The target was a DUF427 domain-containing protein from Aspergillaceae.

Target sequence: MPRAQAKVGNHIIAETDSWKTVENNIYFPRTAIIDDSILQDSDRSTFCPWKGYASYWHLKVDGQTLENAVWYYREPYDAAADIKDHVAFCKSFVVLWFASGSEFLLYLTLYFGKTDSDKVEISHEP

Starting nanobody (VHH), numbered sequentially along the chain: QVQLVESGGGLVQAGGSLRLSCAASGRTSSIILMGWFRQAPGKEREFVAVVDVSTGRTDYAHSVKGRFTISRDNAKNTVYLQMNSLKPEDTAVYYCAVLVFDYESGYQFYWGQGTQVTVSS

The predicted pose of the binder on its target:
């Protein structure tokens, strides 16, 4: 069983045994995406001074298009070389799951708050 | 869009058992997770237990593992918390919570009003 999964609702869209963490974003290997047909090219690009230019994909799931829900650095600067050939997901639409019970609890706590909010502030800046 | 009603709380002696129930109504087809949190007086609300609706996977706070069991009745959109070997430190208001997903709003939590559990020594 893979150690980590990315889900849109109940749909598993990526799974992997390894990942990178940068600025509180989880980067899956590009090969972790299960079905490339859900990816649609986007013309959006954003710039990070130390990582470089991020490129984006839309996700098509259940007949819906989740705009710019995936980002990646095609040619990251040296300081971010570890995330080359990796992808990150917009937390508004994609929730991460881990096989370990302790890690699953940690992600619930971090992503959705511990005590007092029915809304979650999501950090997913490229 | 989802309403939650807890029941089953009450007063019980240490070492005893209680079973909490939480019935979900409304747009229940969008529920991804169902679970329980609790809040003791003067403390922050804390995670107790969760079940993933699609996989059946469960998880528990360390303090309740082996004593509490979460389960779900799919036909009734109802989640249960069986609480055994209760201790005075389990005294709290217990809240049912669900995580829902829809493509318009993304992920949202909904909370019940809570049910009091009091464990006497």
């Amino acid at each position: 069983m893979p150690r980590a999964q990315a889900k849109v609702g109940n749909h598993i869209i990526a799974e992997t045994d390894s990942w990178k963490t940068v600025e509180n974003n989880i980067y899956f290997p590009r090969t972790a995406i299960i079905d490339d047909s859900i990816l649609q090219d986007s013309d959006r690009s954003t710039f990070c001074p130390w990582k470089g230019y991020a490129s984006y994909w839309h996700l098509k799931v259940d007949g819906q298009t989740l705009e710019n829900a995936v980002w990646y650095y095609r040619e990251p600067y040296d300081a971010a070389a570890d995330i080359k050939d990796h992808v990150a997901f917009c937390k508004s639409f994609v929730v991460l799951w881990f096989a370990s019970g302790s890690e699953f609890l940690l992600y619930l706590t971090l992503y959705f708050g511990k005590t007092d909010s029915d809304k979650v502030e999501i950090s997913h800046e490229p | 869009q989802v309403q939650l009603v807890e029941s089953g709380g009450g007063l019980v002696q240490a070492g005893g058992s209680l079973r909490l129930s939480c019935a979900a109504s409304g747009r229940t087809s969008s529920i991804i997770l169902m679970g329980w949190f609790r809040q003791a007086p003067g403390k922050e609300r804390e995670f107790v237990a969760v079940v993933d609706v699609s996989t059946g996977r469960t998880d528990y706070a360390h303090s309740v593992k082996g004593r509490f069991t979460i389960s779900r009745d799919n036909a009734k959109n109802t989640v249960y918390l069986q609480m055994n070997s209760l201790k005075p430190e389990d005294t709290a208001v217990y809240y049912c919570a669900v995580l829902v997903f829809d493509y318009e709003s993304g992920y949202q939590f909904y909370w019940g009003q809570g049910t009091q559990v009091t464990v006497s020594s």

All structures and effects on binding were predicted computationally, not measured.

## Mutant 1: F101I

Binder F101, in CDR3, was changed to isoleucine. Its contacts were unknown because the starting design could not be placed reliably on the target. Predicted binding was reduced, and the edit was dropped. The mutant's placement was also uncertain, so no contact explained the cost of removing the aromatic ring.

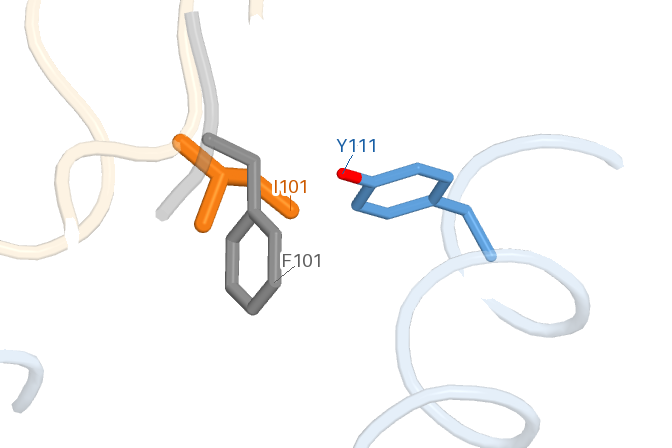
F101I near target Y111, with the old binder overlaid on the new pose, the old side chain in gray, the new one in orange and the target residue in blue. The close-ups each come from a single predicted structure, whose polar contacts are dashed; the text counts only contacts that most of the models share.

## Mutant 2: F101Y

The same phenylalanine, its partners still undefined, was replaced by tyrosine. This mutant came out behind the starting design in the prediction and gave no dependable pose. Tyrosine only adds a hydroxyl, which suggested that keeping a ring was not sufficient here.

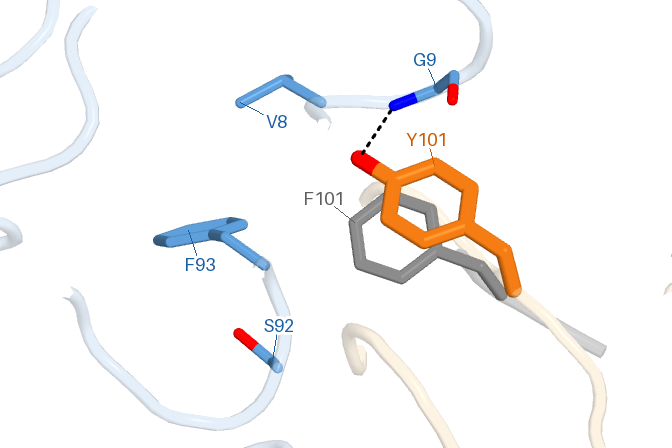
F101Y with target V8, G9, S92 and F93.

## Mutant 3: R57S and Y107R

R57S removed a positive charge from the binder's CDR2, while Y107R added one to CDR3. Neither original residue had assignable contacts. Predicted affinity was lower, and both edits were discarded. The binding mode stayed unresolved, and the loss could not be traced to either edit alone.

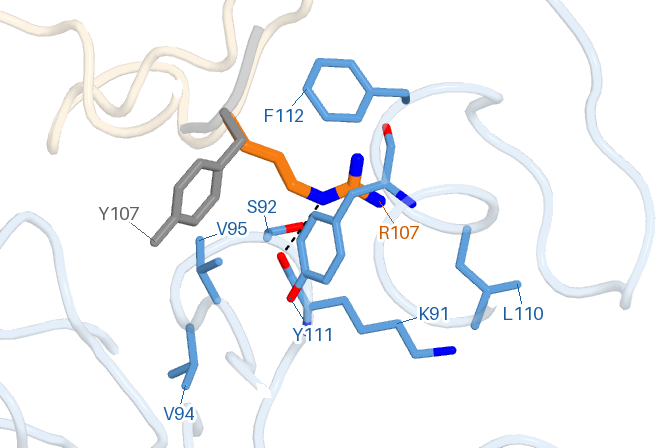
Y107R with target K91, S92, V94, V95, L110, Y111 and F112.

## Mutant 4: S54T

Binder S54, a CDR2 residue with no established partners, gained a methyl group by becoming threonine. Predicted binding was essentially unchanged, so the starting design remained the running best. No reliable pose emerged, though the retained hydroxyl may have made the exchange tolerable.

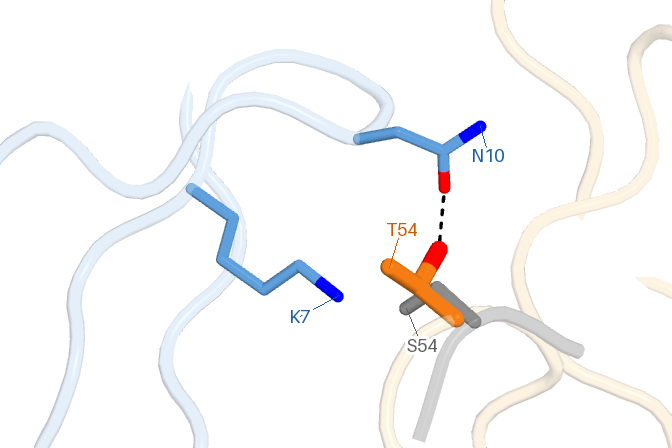
S54T beside target K7 and N10.

## Mutant 5: G106H

Histidine replaced binder G106, whose position against the target was uncertain. The mutant was predicted to bind worse and was set aside. There were no trustworthy contacts to interpret, but CDR3 may have needed the backbone freedom of glycine.

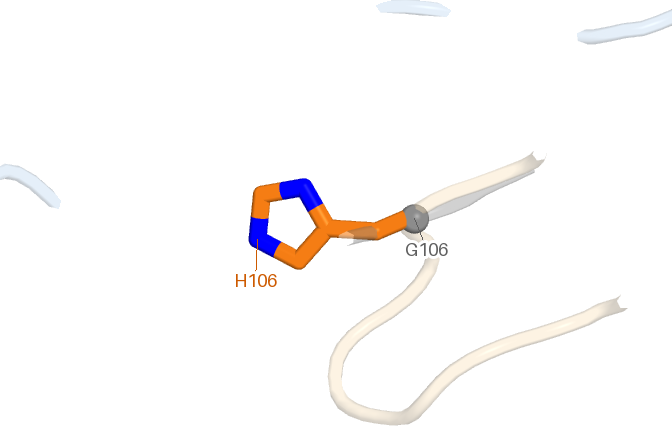
G106H, with the old binder overlaid on the new pose and no target residue near enough to draw.

## Mutant 6: D52L and F101Q

D52L removed an acidic group from the binder's CDR2, and F101Q put a polar amide in place of a CDR3 ring. What the old residues touched was unknown. The pair lowered predicted affinity and was not kept. The complex remained poorly defined, and the two effects could not be separated.

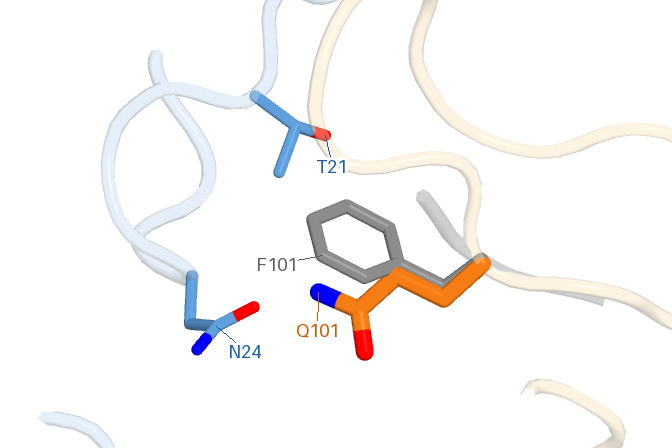
F101Q near target T21 and N24, with the old binder overlaid on the new pose.

## Mutant 7: Y103D

Binder Y103 in CDR3, likewise without defined contacts, became aspartate. Predicted binding was reduced, leaving the running best as it was. Trading a broad ring for a short, charged group may have removed useful surface, but the pose was too uncertain to confirm this.

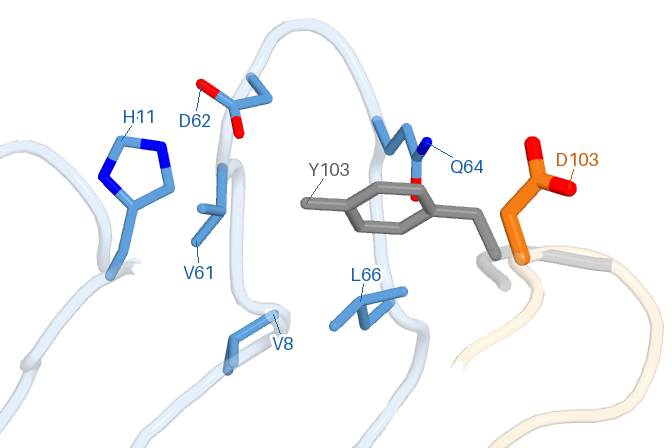
Y103D with target V8, H11, V61, D62, Q64 and L66.

## Mutant 8: I32T

Binder I32, a CDR1 residue whose partners were undetermined, was changed to the smaller, more polar threonine. Predicted binding improved, and this mutant became the running best.

The nanobody could now be placed with confidence, with T32 resting against target G9. Threonine may have suited the exposed backbone of this target loop better than a bulkier hydrocarbon did, although there was no reliable earlier pose for comparison.

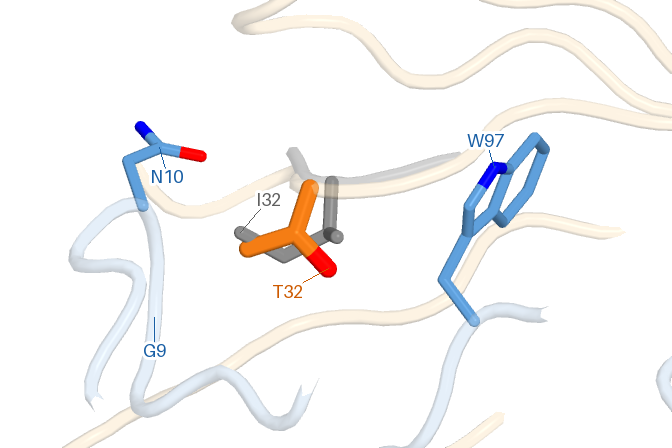
I32T with target G9, N10 and W97.

## Mutant 9: Y107L and F109K

The CDR3 edits Y107L and F109K were added to I32T. Binder Y107 had hydrogen-bonded to the backbone of target K7 and G9, paired its main chain with target S92, and lain against target F93, V94 and V95. Binder F109 had touched target F112 and V120. The mutant came out ahead in the prediction, and both edits were carried forward.

L107 kept the main-chain bond to target S92, added one to V120, and contacted target S92, F93, V95, Y111 and V120. K109 touched target F112, S117 and D118, hydrogen-bonded to T115 and the F112 backbone, and paired its main chain with D118. Elsewhere, binder T32 exchanged its packing against target G9 for a hydrogen bond to that residue's backbone, and binder F101 reached target L66. Leucine plausibly suited this largely nonpolar patch, but this mutant did not separate the two contributions.

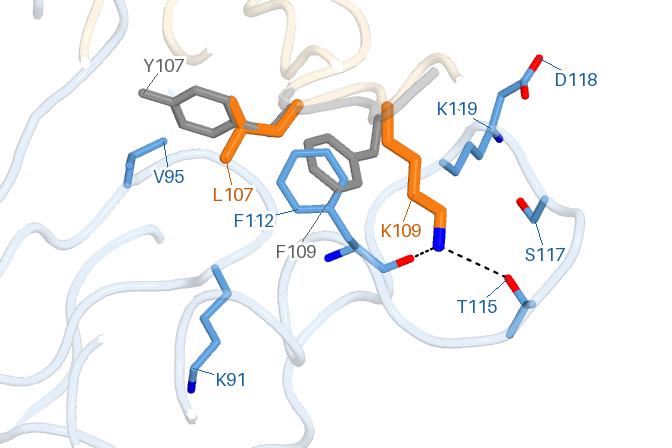
Y107L and F109K with target K91, V95, F112, T115, S117, D118 and K119.

## Mutant 10: K109P

Proline replaced binder K109, which had engaged target F112, T115, S117 and D118. Predicted affinity was higher, and the edit joined I32T and Y107L in the running best.

P109 touched only target F112. Binder T32 gained a backbone hydrogen bond with target K7, while binder L33 and D59 met target F112 and W97, respectively. The salt bridge from binder E44 to target K114 disappeared, as did packing of binder Y103 against target D62 and binder L107 against target V120. The lysine's polar contacts thus appeared dispensable. Proline restricts the backbone and may have held CDR3 in a shape that seated the neighboring loops better.

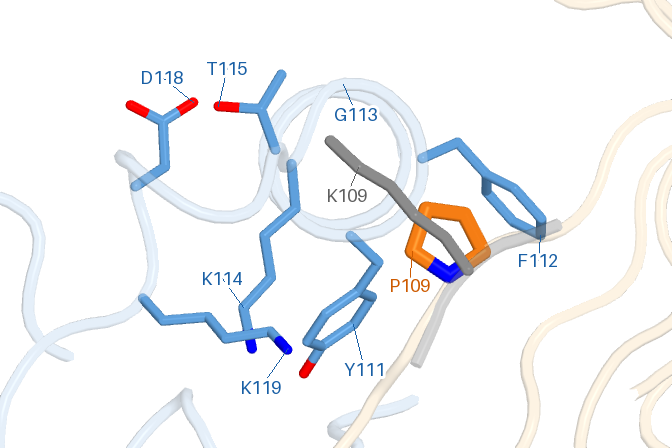
K109P with target Y111, F112, G113, K114, T115, D118 and K119.

## Mutant 11: T55S and F101I

T55S in CDR2 was combined with F101I in CDR3. Binder T55 had only grazed target M1, Q5 and I12, whereas F101 had nestled among target V8, G9, L66 and F93. Predicted binding was greatly reduced, and neither edit was retained.

S55 made marginal contact with target K7, and I101 kept only target F93. Binder T32 and R57 lost their hydrogen bonds with target K7 and P2, respectively, and binder L33 left target V95. Isoleucine probably could not span the space filled by the ring, consistent with mutant 1, although T55S may also have contributed.

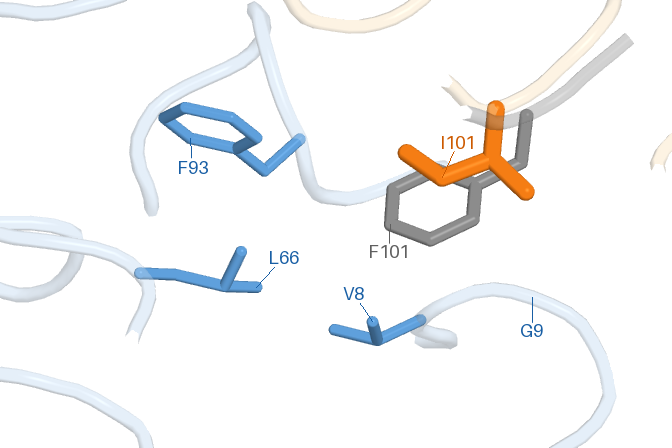
F101I with target V8, G9, L66 and F93.

## Mutant 12: T32A and L107I

This mutant carried T32A and L107I. Binder T32 had made a backbone hydrogen bond with target K7, and L107 had contacted target S92, F93, V95 and Y111. It fell far behind the running best in the prediction and was discarded.

A32 merely brushed target K7 and V95, and binder L33 lost target F112. However, I107 kept leucine's partners and added target V94, while binder Y103 gained packing against target V8 and D62. Loss of the threonine hydroxyl or the altered branching at 107 could have been responsible, and the added contacts evidently did not compensate.

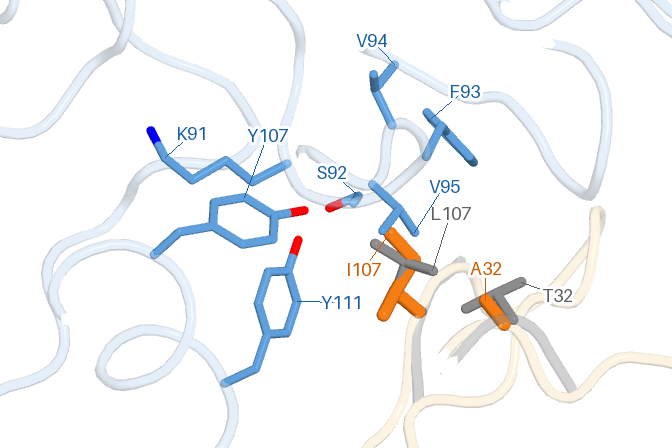
L107I and T32A with target residues including S92, F93, V94, V95 and Y111.

## Mutant 13: D52G

Glycine replaced binder D52 in CDR2, which had formed a salt bridge with target K7 and leaned against target W97. Predicted affinity was much lower, and the edit was rejected. The nanobody could no longer be positioned reliably. The charge pair may have anchored CDR2, a reading compatible with mutant 6, though glycine could also have loosened the loop.

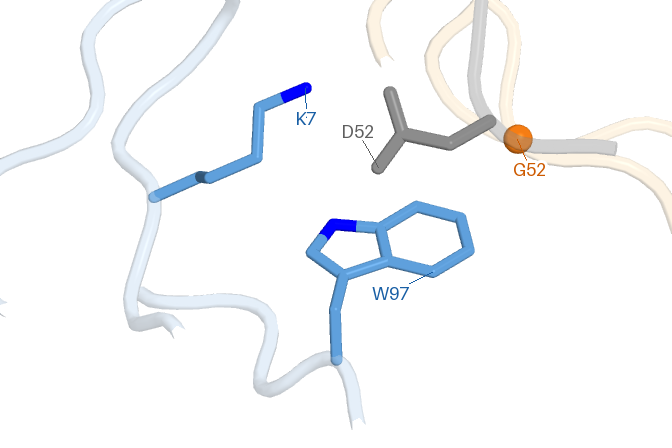
D52G beside target K7 and W97.

## Mutant 14: L107Y

Binder L107, in contact with target S92, F93, V95 and Y111, was returned to tyrosine. The mutant was predicted to bind far worse, so leucine stayed.

Y107 again hydrogen-bonded to the backbone of target K7 and G9, kept the main-chain bond to S92, and touched target F93, V94, V95 and Y111. Binder D52 gained a hydrogen bond to target W97, and binder Y103 settled against target D62. Yet binder T32 lost its bond with target K7, and binder L33 lost target V95 and F112. The longer tyrosine seemed to make its contacts at the expense of CDR1. This single edit isolated a preference for leucine in this background.

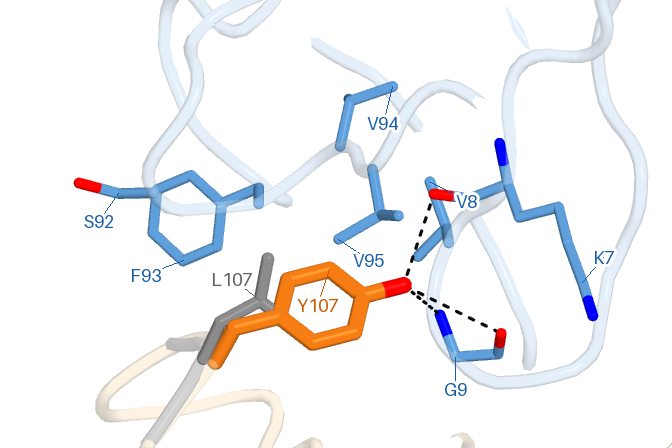
L107Y with target K7, V8, G9, S92, F93, V94 and V95.

## Mutant 15: F101L and P109F

F101L and P109F were made together in CDR3. Binder F101 had contacted target V8, G9, L66 and F93, and P109 had rested against target F112. Predicted binding was sharply reduced, and the running best was kept. No credible pose remained to explain the result. Poorer filling at 101 or lost rigidity at 109 would each have fitted earlier mutants.

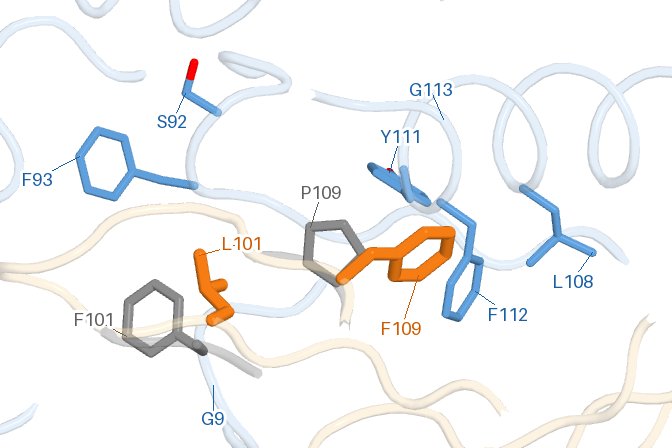
F101L and P109F, overlaid on the earlier design's pose, with target G9, S92, F93, L108, Y111, F112 and G113.

## Overall best design

The best design was mutant 10, which differed from the start by I32T, Y107L and F109P. Its predicted binding was far better than that of the starting nanobody, and its interface was modelled with moderate confidence.

Final sequence: QVQLVESGGGLVQAGGSLRLSCAASGRTSSITLMGWFRQAPGKEREFVAVVDVSTGRTDYAHSVKGRFTISRDNAKNTVYLQMNSLKPEDTAVYYCAVLVFDYESGLQPYWGQGTQVTVSS

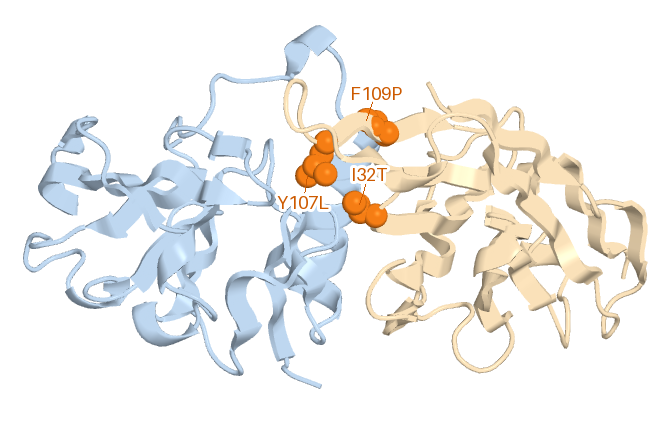
The whole final complex, with the target in pale blue, the binder in pale orange and side chains that differ from the start as orange spheres.

## What the predictions favored

The predictions favored a binder that covered the target's hydrophobic strand and helix surfaces, with polar anchors around target K7. In CDR3, this meant phenylalanine at 101 against target V8, G9, L66 and F93, leucine at 107 against target F93, V95 and Y111, and proline at 109 against target F112. Near target K7, it meant a small, polar threonine at binder position 32 and an acidic aspartate at 52.

Other binder residues completed the modelled interface, though most were not tested individually. L33, F37, A97, L99 and W111 surrounded target F112, while F47, V50 and D59 together covered target W97, F104, L105 and L108. Binder S54 hydrogen-bonded to target K7, binder R57 to target P2 and Q5, and binder Y103 to target D62.

Single edits argued against isoleucine or tyrosine at 101, aspartate at 103 and histidine at 106 in the starting design, and strongly against glycine at 52 or tyrosine at 107 in the best one. Extra hydrogen bonds did not reliably raise predicted affinity. The predictions instead favored compact, nonpolar side chains at 107 and 109 that appeared to let CDR1 sit against the target.